# Side-chain preferences of a minibinder against a bacterial non-specific lipid-transfer protein

## The binding site

A leucine on one helix of the target, a bacterial non-specific lipid-transfer protein, forms the meeting point for both helices of a 63-residue minibinder. All structures and outcomes here are computed rather than measured, with each effect drawn from a comparison of predicted interfaces.

Target sequence: MRVLASVLQTGSDRPADALERHLVRLGAANAYEQAGVGPEDISVAEVHDATAIGEIIQSEVLGLCPAGEGGPMAERGETRIGGRIPINPSGGLESKGHPIGATGLGQIFELVAQLRGEAGARQVEGARIAIAENGGGLRGVEEAVACITLLGR

Starting binder sequence: PSDRELVEYIVEALRDNPDRTATEFLTGFAKQYLIDAPEYGIPPEEVRDVMEAFGEGIERVSQ

That leucine, Leu105, shares a hydrophobic helical face with target Ile108, Phe109 and Val112. The binder's first helix runs along this face toward target Arg116 and Glu118, and its connecting loop meets the target's amino terminus. Its second helix lies across both the helical face and strand residues such as target Val3, Cys147 and Thr149.

The variants form a ranked series. Each makes one change to the running best, initially the starting binder, and is compared with it.

## The helical face and neighbouring strands

The first change to the binder is Asp3→Phe, and the predicted outcome for binding is a decline. Near the start of the first helix, both side chains touch target Leu105, so the ring finds no new partner, while binder Tyr33 loses its contact with that leucine. A bulky aromatic group may disturb the packing around it. Asp3 stays.

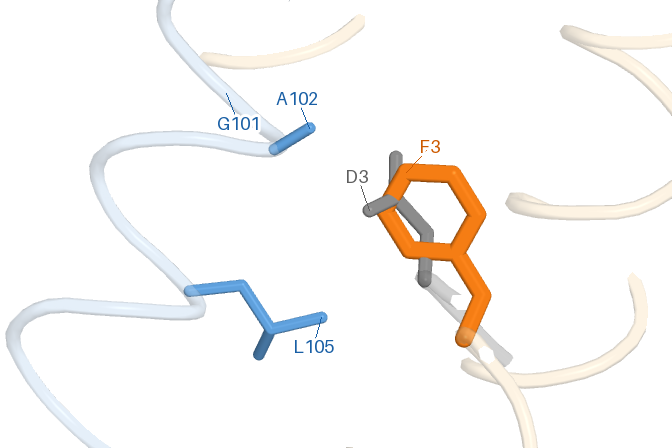
Binder Asp3→Phe near target Gly101, Ala102 and Leu105, with the old side chain in gray, the new one in orange and target residues in blue. Dashes in these pictures mark polar contacts in a single prediction; the discussion ignores those that don't recur across predictions.

Assessed with Thr21→Phe, the binder is predicted to underperform the running best. Either residue rests on target Val3 from the second helix. Elsewhere, the first helix gains some packing, but the salt bridge from binder Glu12 to target Arg116 and the hydrogen bond from binder Asp16 to target Met1 disappear. Accommodating the ring may shift the binder, and threonine is retained.

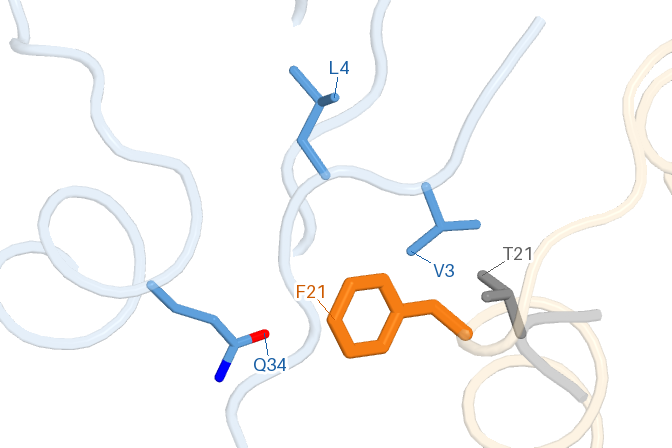
Binder Thr21→Phe with target Val3, Leu4 and Gln34.

Consider Ile10→Tyr. Relative to the running best, predicted affinity is greatly lowered. The isoleucine, midway along the first helix, lies against target Ile108, whereas the tyrosine variant cannot be placed reliably on the target. A long ring with a polar tip plausibly fits poorly in this hydrophobic space, so Ile10 stays.

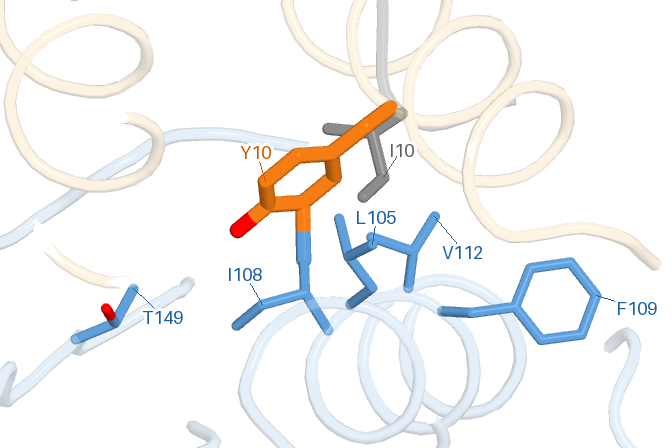
Binder Ile10→Tyr with target Leu105, Ile108, Phe109 and Val112.

In the prediction, Phe29→Asp seems to hurt binding severely. From the second helix, the phenylalanine covers target Gly104, Leu105 and Ile108. The aspartate variant has no dependable bound arrangement and is set aside. The likely cost is that of replacing hydrophobic contact with a charge that this surface cannot compensate.

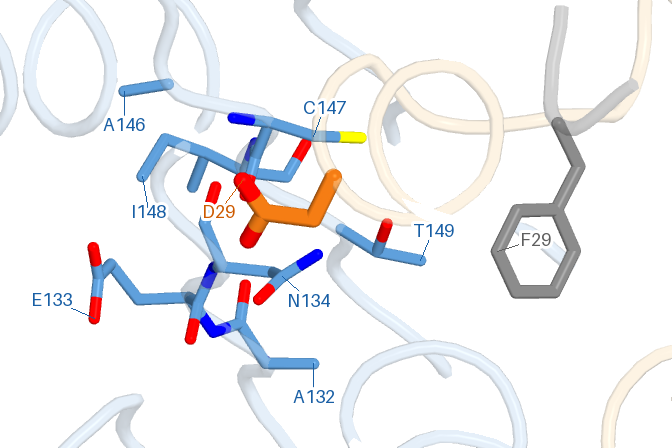
Binder Phe29→Asp, laid onto the earlier design's pose, with target Asn134, Cys147 and Thr149.

Introduced into the binder's second helix, Gln32→Asn gives a predicted affinity that is conserved. The shorter amide still reaches target Cys147, which suggests some latitude in side-chain length beside this strand. The running best keeps glutamine.

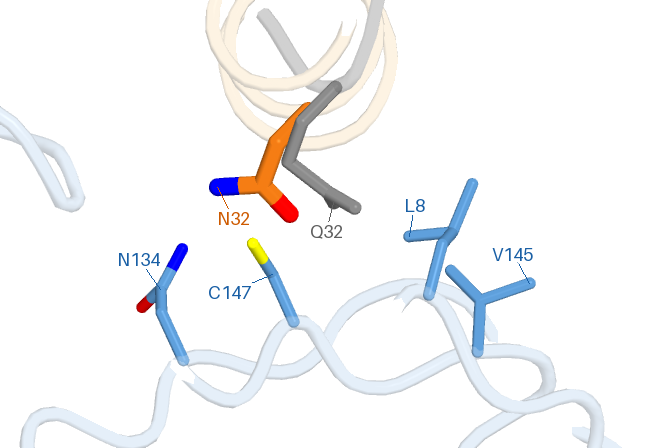
Binder Gln32→Asn with target Leu8, Asn134, Val145 and Cys147.

## The loop leading into the target helix

With Leu6→Phe in place, predicted binding rises. The ring preserves the leucine's contacts with target Leu105 and Phe109 and extends to Ile100 in the adjoining loop. Farther along the first helix, binder Tyr9, Ile10 and Leu14 gain contacts with target Ala113, Phe109 and Val3, respectively. This broader packing may outweigh the losses, which include the binder's Glu12 salt bridge and Asp16 hydrogen bond. Phe6 is carried forward.

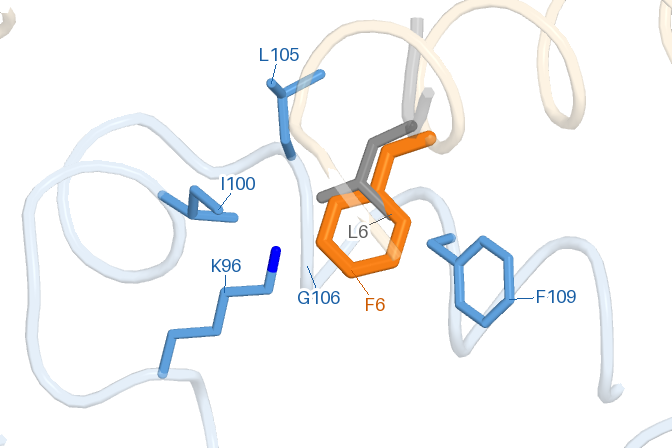
Binder Leu6→Phe with target Ile100, Leu105 and Phe109.

The next change is Tyr40→Met, and the computed outcome for binding is essentially no change. In the running best, this tyrosine near the end of the second helix sits against target Ala102. Methionine only grazes target Pro99, Gly101 and Thr103, so close aromatic packing here appears dispensable. Tyr40 remains.

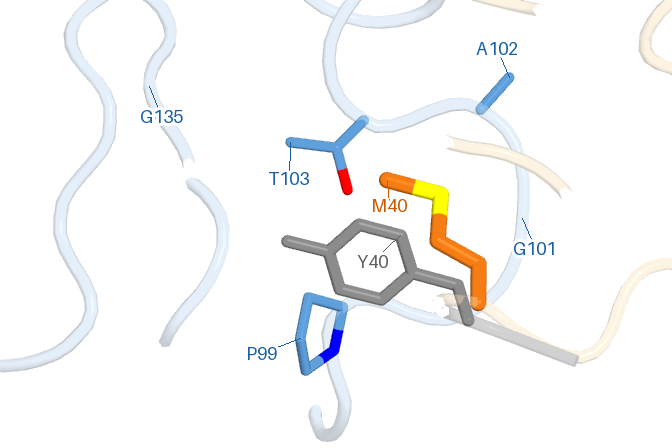
Binder Tyr40→Met with target Pro99, Gly101, Ala102 and Thr103.

A binder carrying Asp3→Trp is predicted to underperform the running best. The indole keeps target Leu105 and adds His98, but binder Leu14 leaves target Val3 and the hydrogen bonds of the binder's loop rearrange. As with phenylalanine here, a large ring may alter how the rest of the binder sits. The change is not kept.

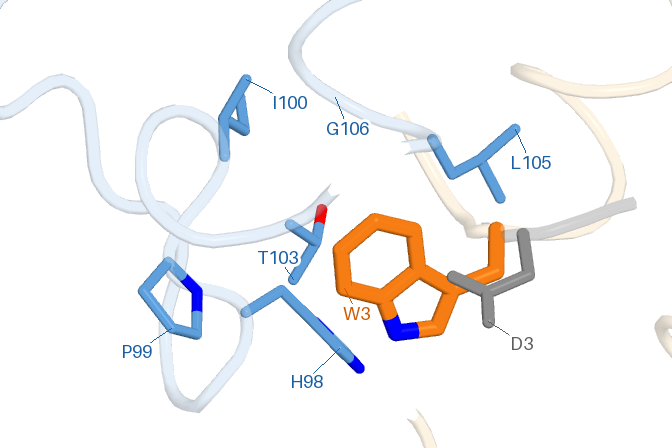
Binder Asp3→Trp with target His98, Ile100 and Leu105.

## The target's amino terminus and the far end of its helix

For Phe25→Ser, modelled affinity is lowered relative to the running best. This second-helix ring spans target Val3, Ser6, Ile108 and Thr149, of which serine reaches only Val3. New contacts from binder Asp36 to target Thr103 and Gly104 apparently cannot replace a hydrophobic bridge between the target's strands and helix. Phe25 is retained.

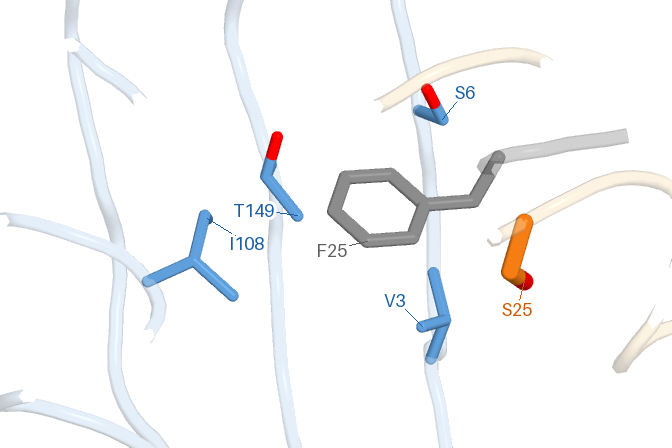
Binder Phe25→Ser with target Val3, Ser6, Ile108 and Thr149.

Tyr9→Leu seems to hurt predicted binding greatly. From the first helix, the tyrosine lies against target Phe109, Val112 and Ala113 and hydrogen-bonds to Glu118. Leucine keeps only Phe109, and the return of the binder's Glu12 salt bridge does not make up the difference. The site appears to suit a broad ring with a polar tip, and Tyr9 stays.

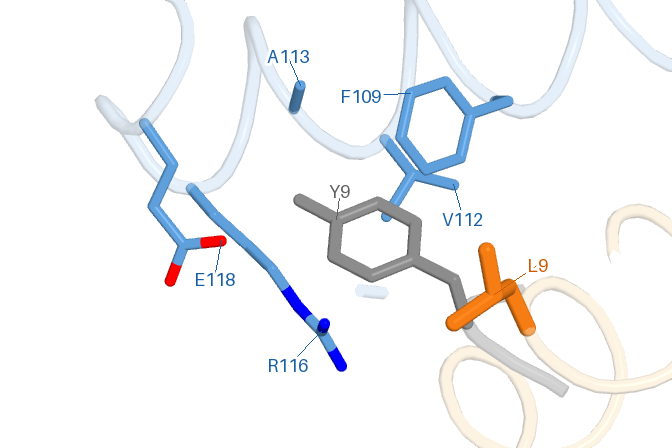
Binder Tyr9→Leu with target Phe109, Val112, Ala113, Arg116 and Glu118.

Placed in the binder's connecting loop, Asn17→Leu gives an expected affinity that is severely compromised. The asparagine both rests against target Arg2 and hydrogen-bonds to it, while the leucine variant yields no trustworthy complex. Leucine is similar in size but lacks the amide, so the loss of a polar anchor is a reasonable explanation. Asn17 is kept.

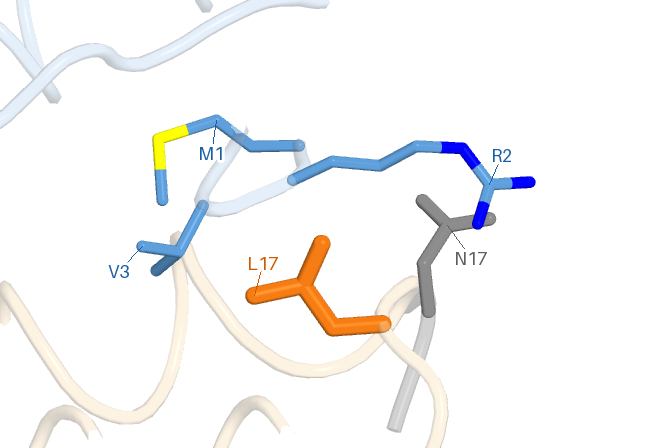
Binder Asn17→Leu, laid onto the earlier design's pose, with target Met1, Arg2 and Val3.

## Target Leu105 and its surroundings

With Phe6→Met in place, computed binding rises. Methionine holds target Leu105 and Phe109 but gives up Ile100, which binder Tyr40 now touches. Binder Pro1 also reaches Phe109, and binder Asn17 exchanges its hydrogen bond to target Arg2 for one to the backbone of Val3. A long, flexible side chain may seat the helix better than either leucine or phenylalanine, although the contacts alone do not establish this. Met6 enters the running best.

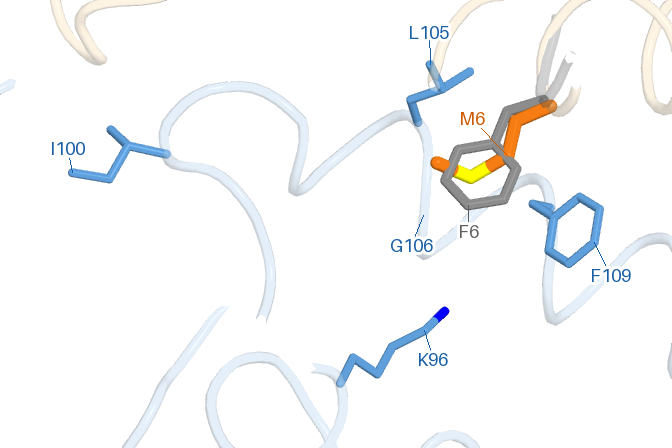
Binder Phe6→Met with target Ile100, Leu105 and Phe109.

The binder next receives Asp3→Leu, with no appreciable change in predicted binding. Leucine touches target Ile100 as well as Leu105, while binder Tyr40 and Ile42 lose contact with Ile100. The aspartate's charge thus seems unnecessary, and the aromatic variants more probably suffer from their bulk or shape. Asp3 remains.

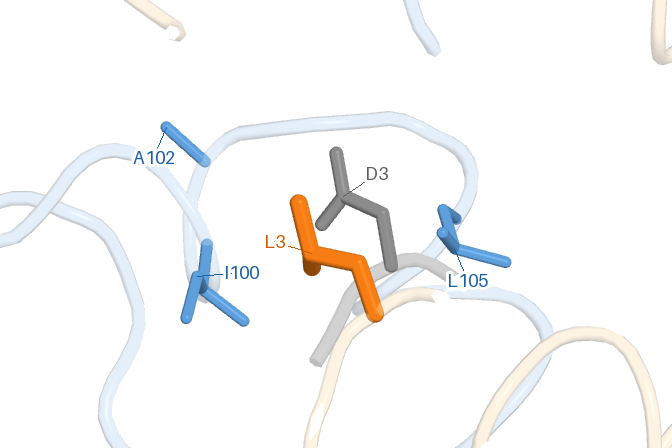
Binder Asp3→Leu with target Ile100, Ala102 and Leu105.

Assessed with Phe29→Trp, the binder is expected to perform like the running best. The indole retains target Gly104 and Ile108 but loses Leu105. Meanwhile, binder Phe25 gains target Leu151 and binder Gln32 parts from target Cys147. These exchanges may roughly cancel, and the change is not adopted.

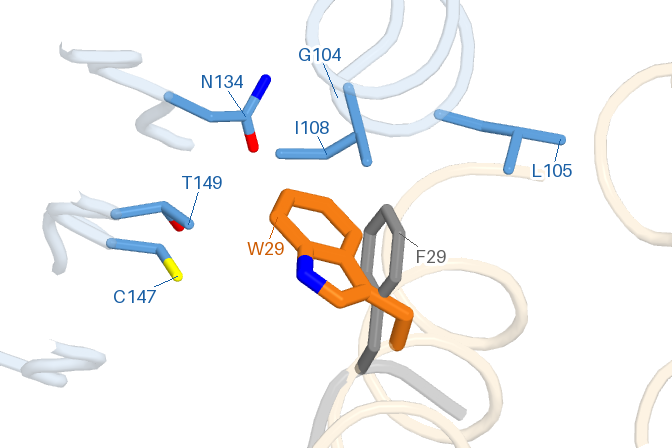
Binder Phe29→Trp with target Gly104, Leu105, Ile108 and Cys147.

Consider Val7→Tyr, for which predicted affinity falls far below that of the running best. Both residues contact target Leu105 from the first helix, but the variant loses the hydrogen bond between binder Asn17 and the backbone of target Val3. Crowding by the ring is possible, though the modest shifts in contact do not explain so large an effect. Val7 stays.

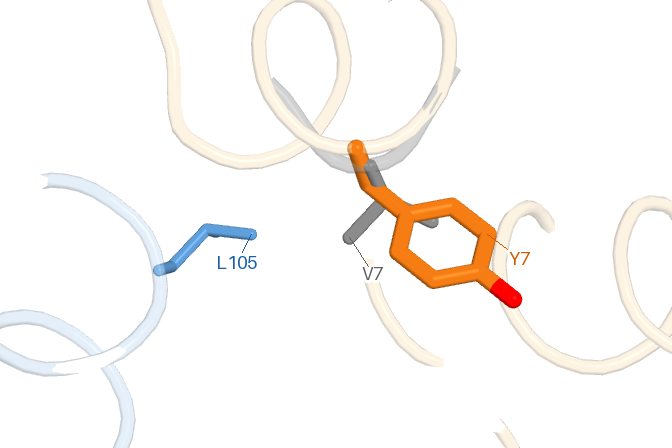
Binder Val7→Tyr with target Leu105.

As modelled, Phe29→Leu seems to help binding. Leucine gives up target Gly104 but retains Leu105 and Ile108, and binder Phe25 extends to target Leu151. That added contact also appears with tryptophan, so it is unlikely to explain the gain alone. Taken together, the variants suggest that this position needs hydrophobicity and that a compact aliphatic group fits most comfortably. Leu29 is carried forward.

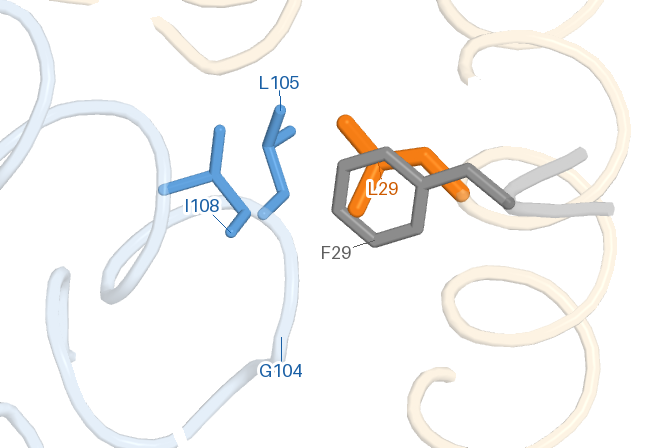
Binder Phe29→Leu with target Gly104, Leu105 and Ile108.

Introduced into this binder, Tyr40→Asn leaves predicted affinity about the same. The tyrosine now lies against target Ala102 and Thr103 and hydrogen-bonds to the Ala102 backbone. Asparagine keeps such a bond without the packing, again suggesting that the ring contributes little. Tyr40 is retained.

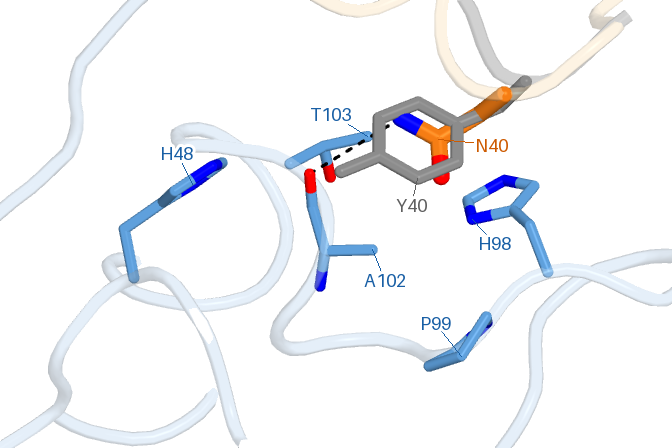
Binder Tyr40→Asn with target His48, Pro99, Ala102 and Thr103.

## The interface as a whole

The best design overall has this sequence: PSDREMVEYIVEALRDNPDRTATEFLTGLAKQYLIDAPEYGIPPEEVRDVMEAFGEGIERVSQ

It differs from the start by Leu6→Met, reached by way of phenylalanine, and Phe29→Leu. It ranks far above the starting binder in predicted binding, and its interface is modelled with confidence.

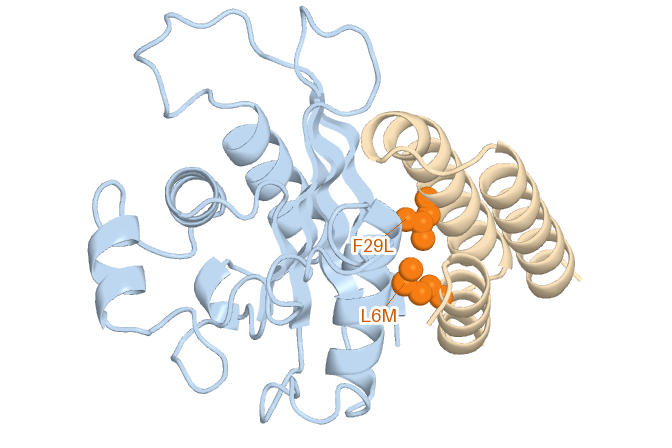
The whole final complex, with the target in pale blue, the binder in pale orange and the changed side chains, Met6 and Leu29, as orange spheres.

## What the target wants from a binder

The predictions favor closely fitted hydrophobic side chains over target Leu105, Ile108 and Phe109. Among those tried, methionine does best at binder position 6 and leucine at 29, alongside the branched Val7 and Ile10. Binder Phe25 extends this surface to the target's strands, where its large ring is preferred to a small polar group.

They also favor two hydrogen-bonding anchors, each tested only against leucine: binder Tyr9, which combines ring packing with a bond to target Glu118, and binder Asn17, which engages the target's amino terminus. Binder positions 32 and 40 tolerate the alternatives tried, and position 3 accepts either aspartate or leucine.

The changes to avoid, on these predictions, are aromatic rings at binder positions 3, 7, 10 and 21, a negative charge at 29, a small polar residue at 25, and purely aliphatic replacements at 9 and 17.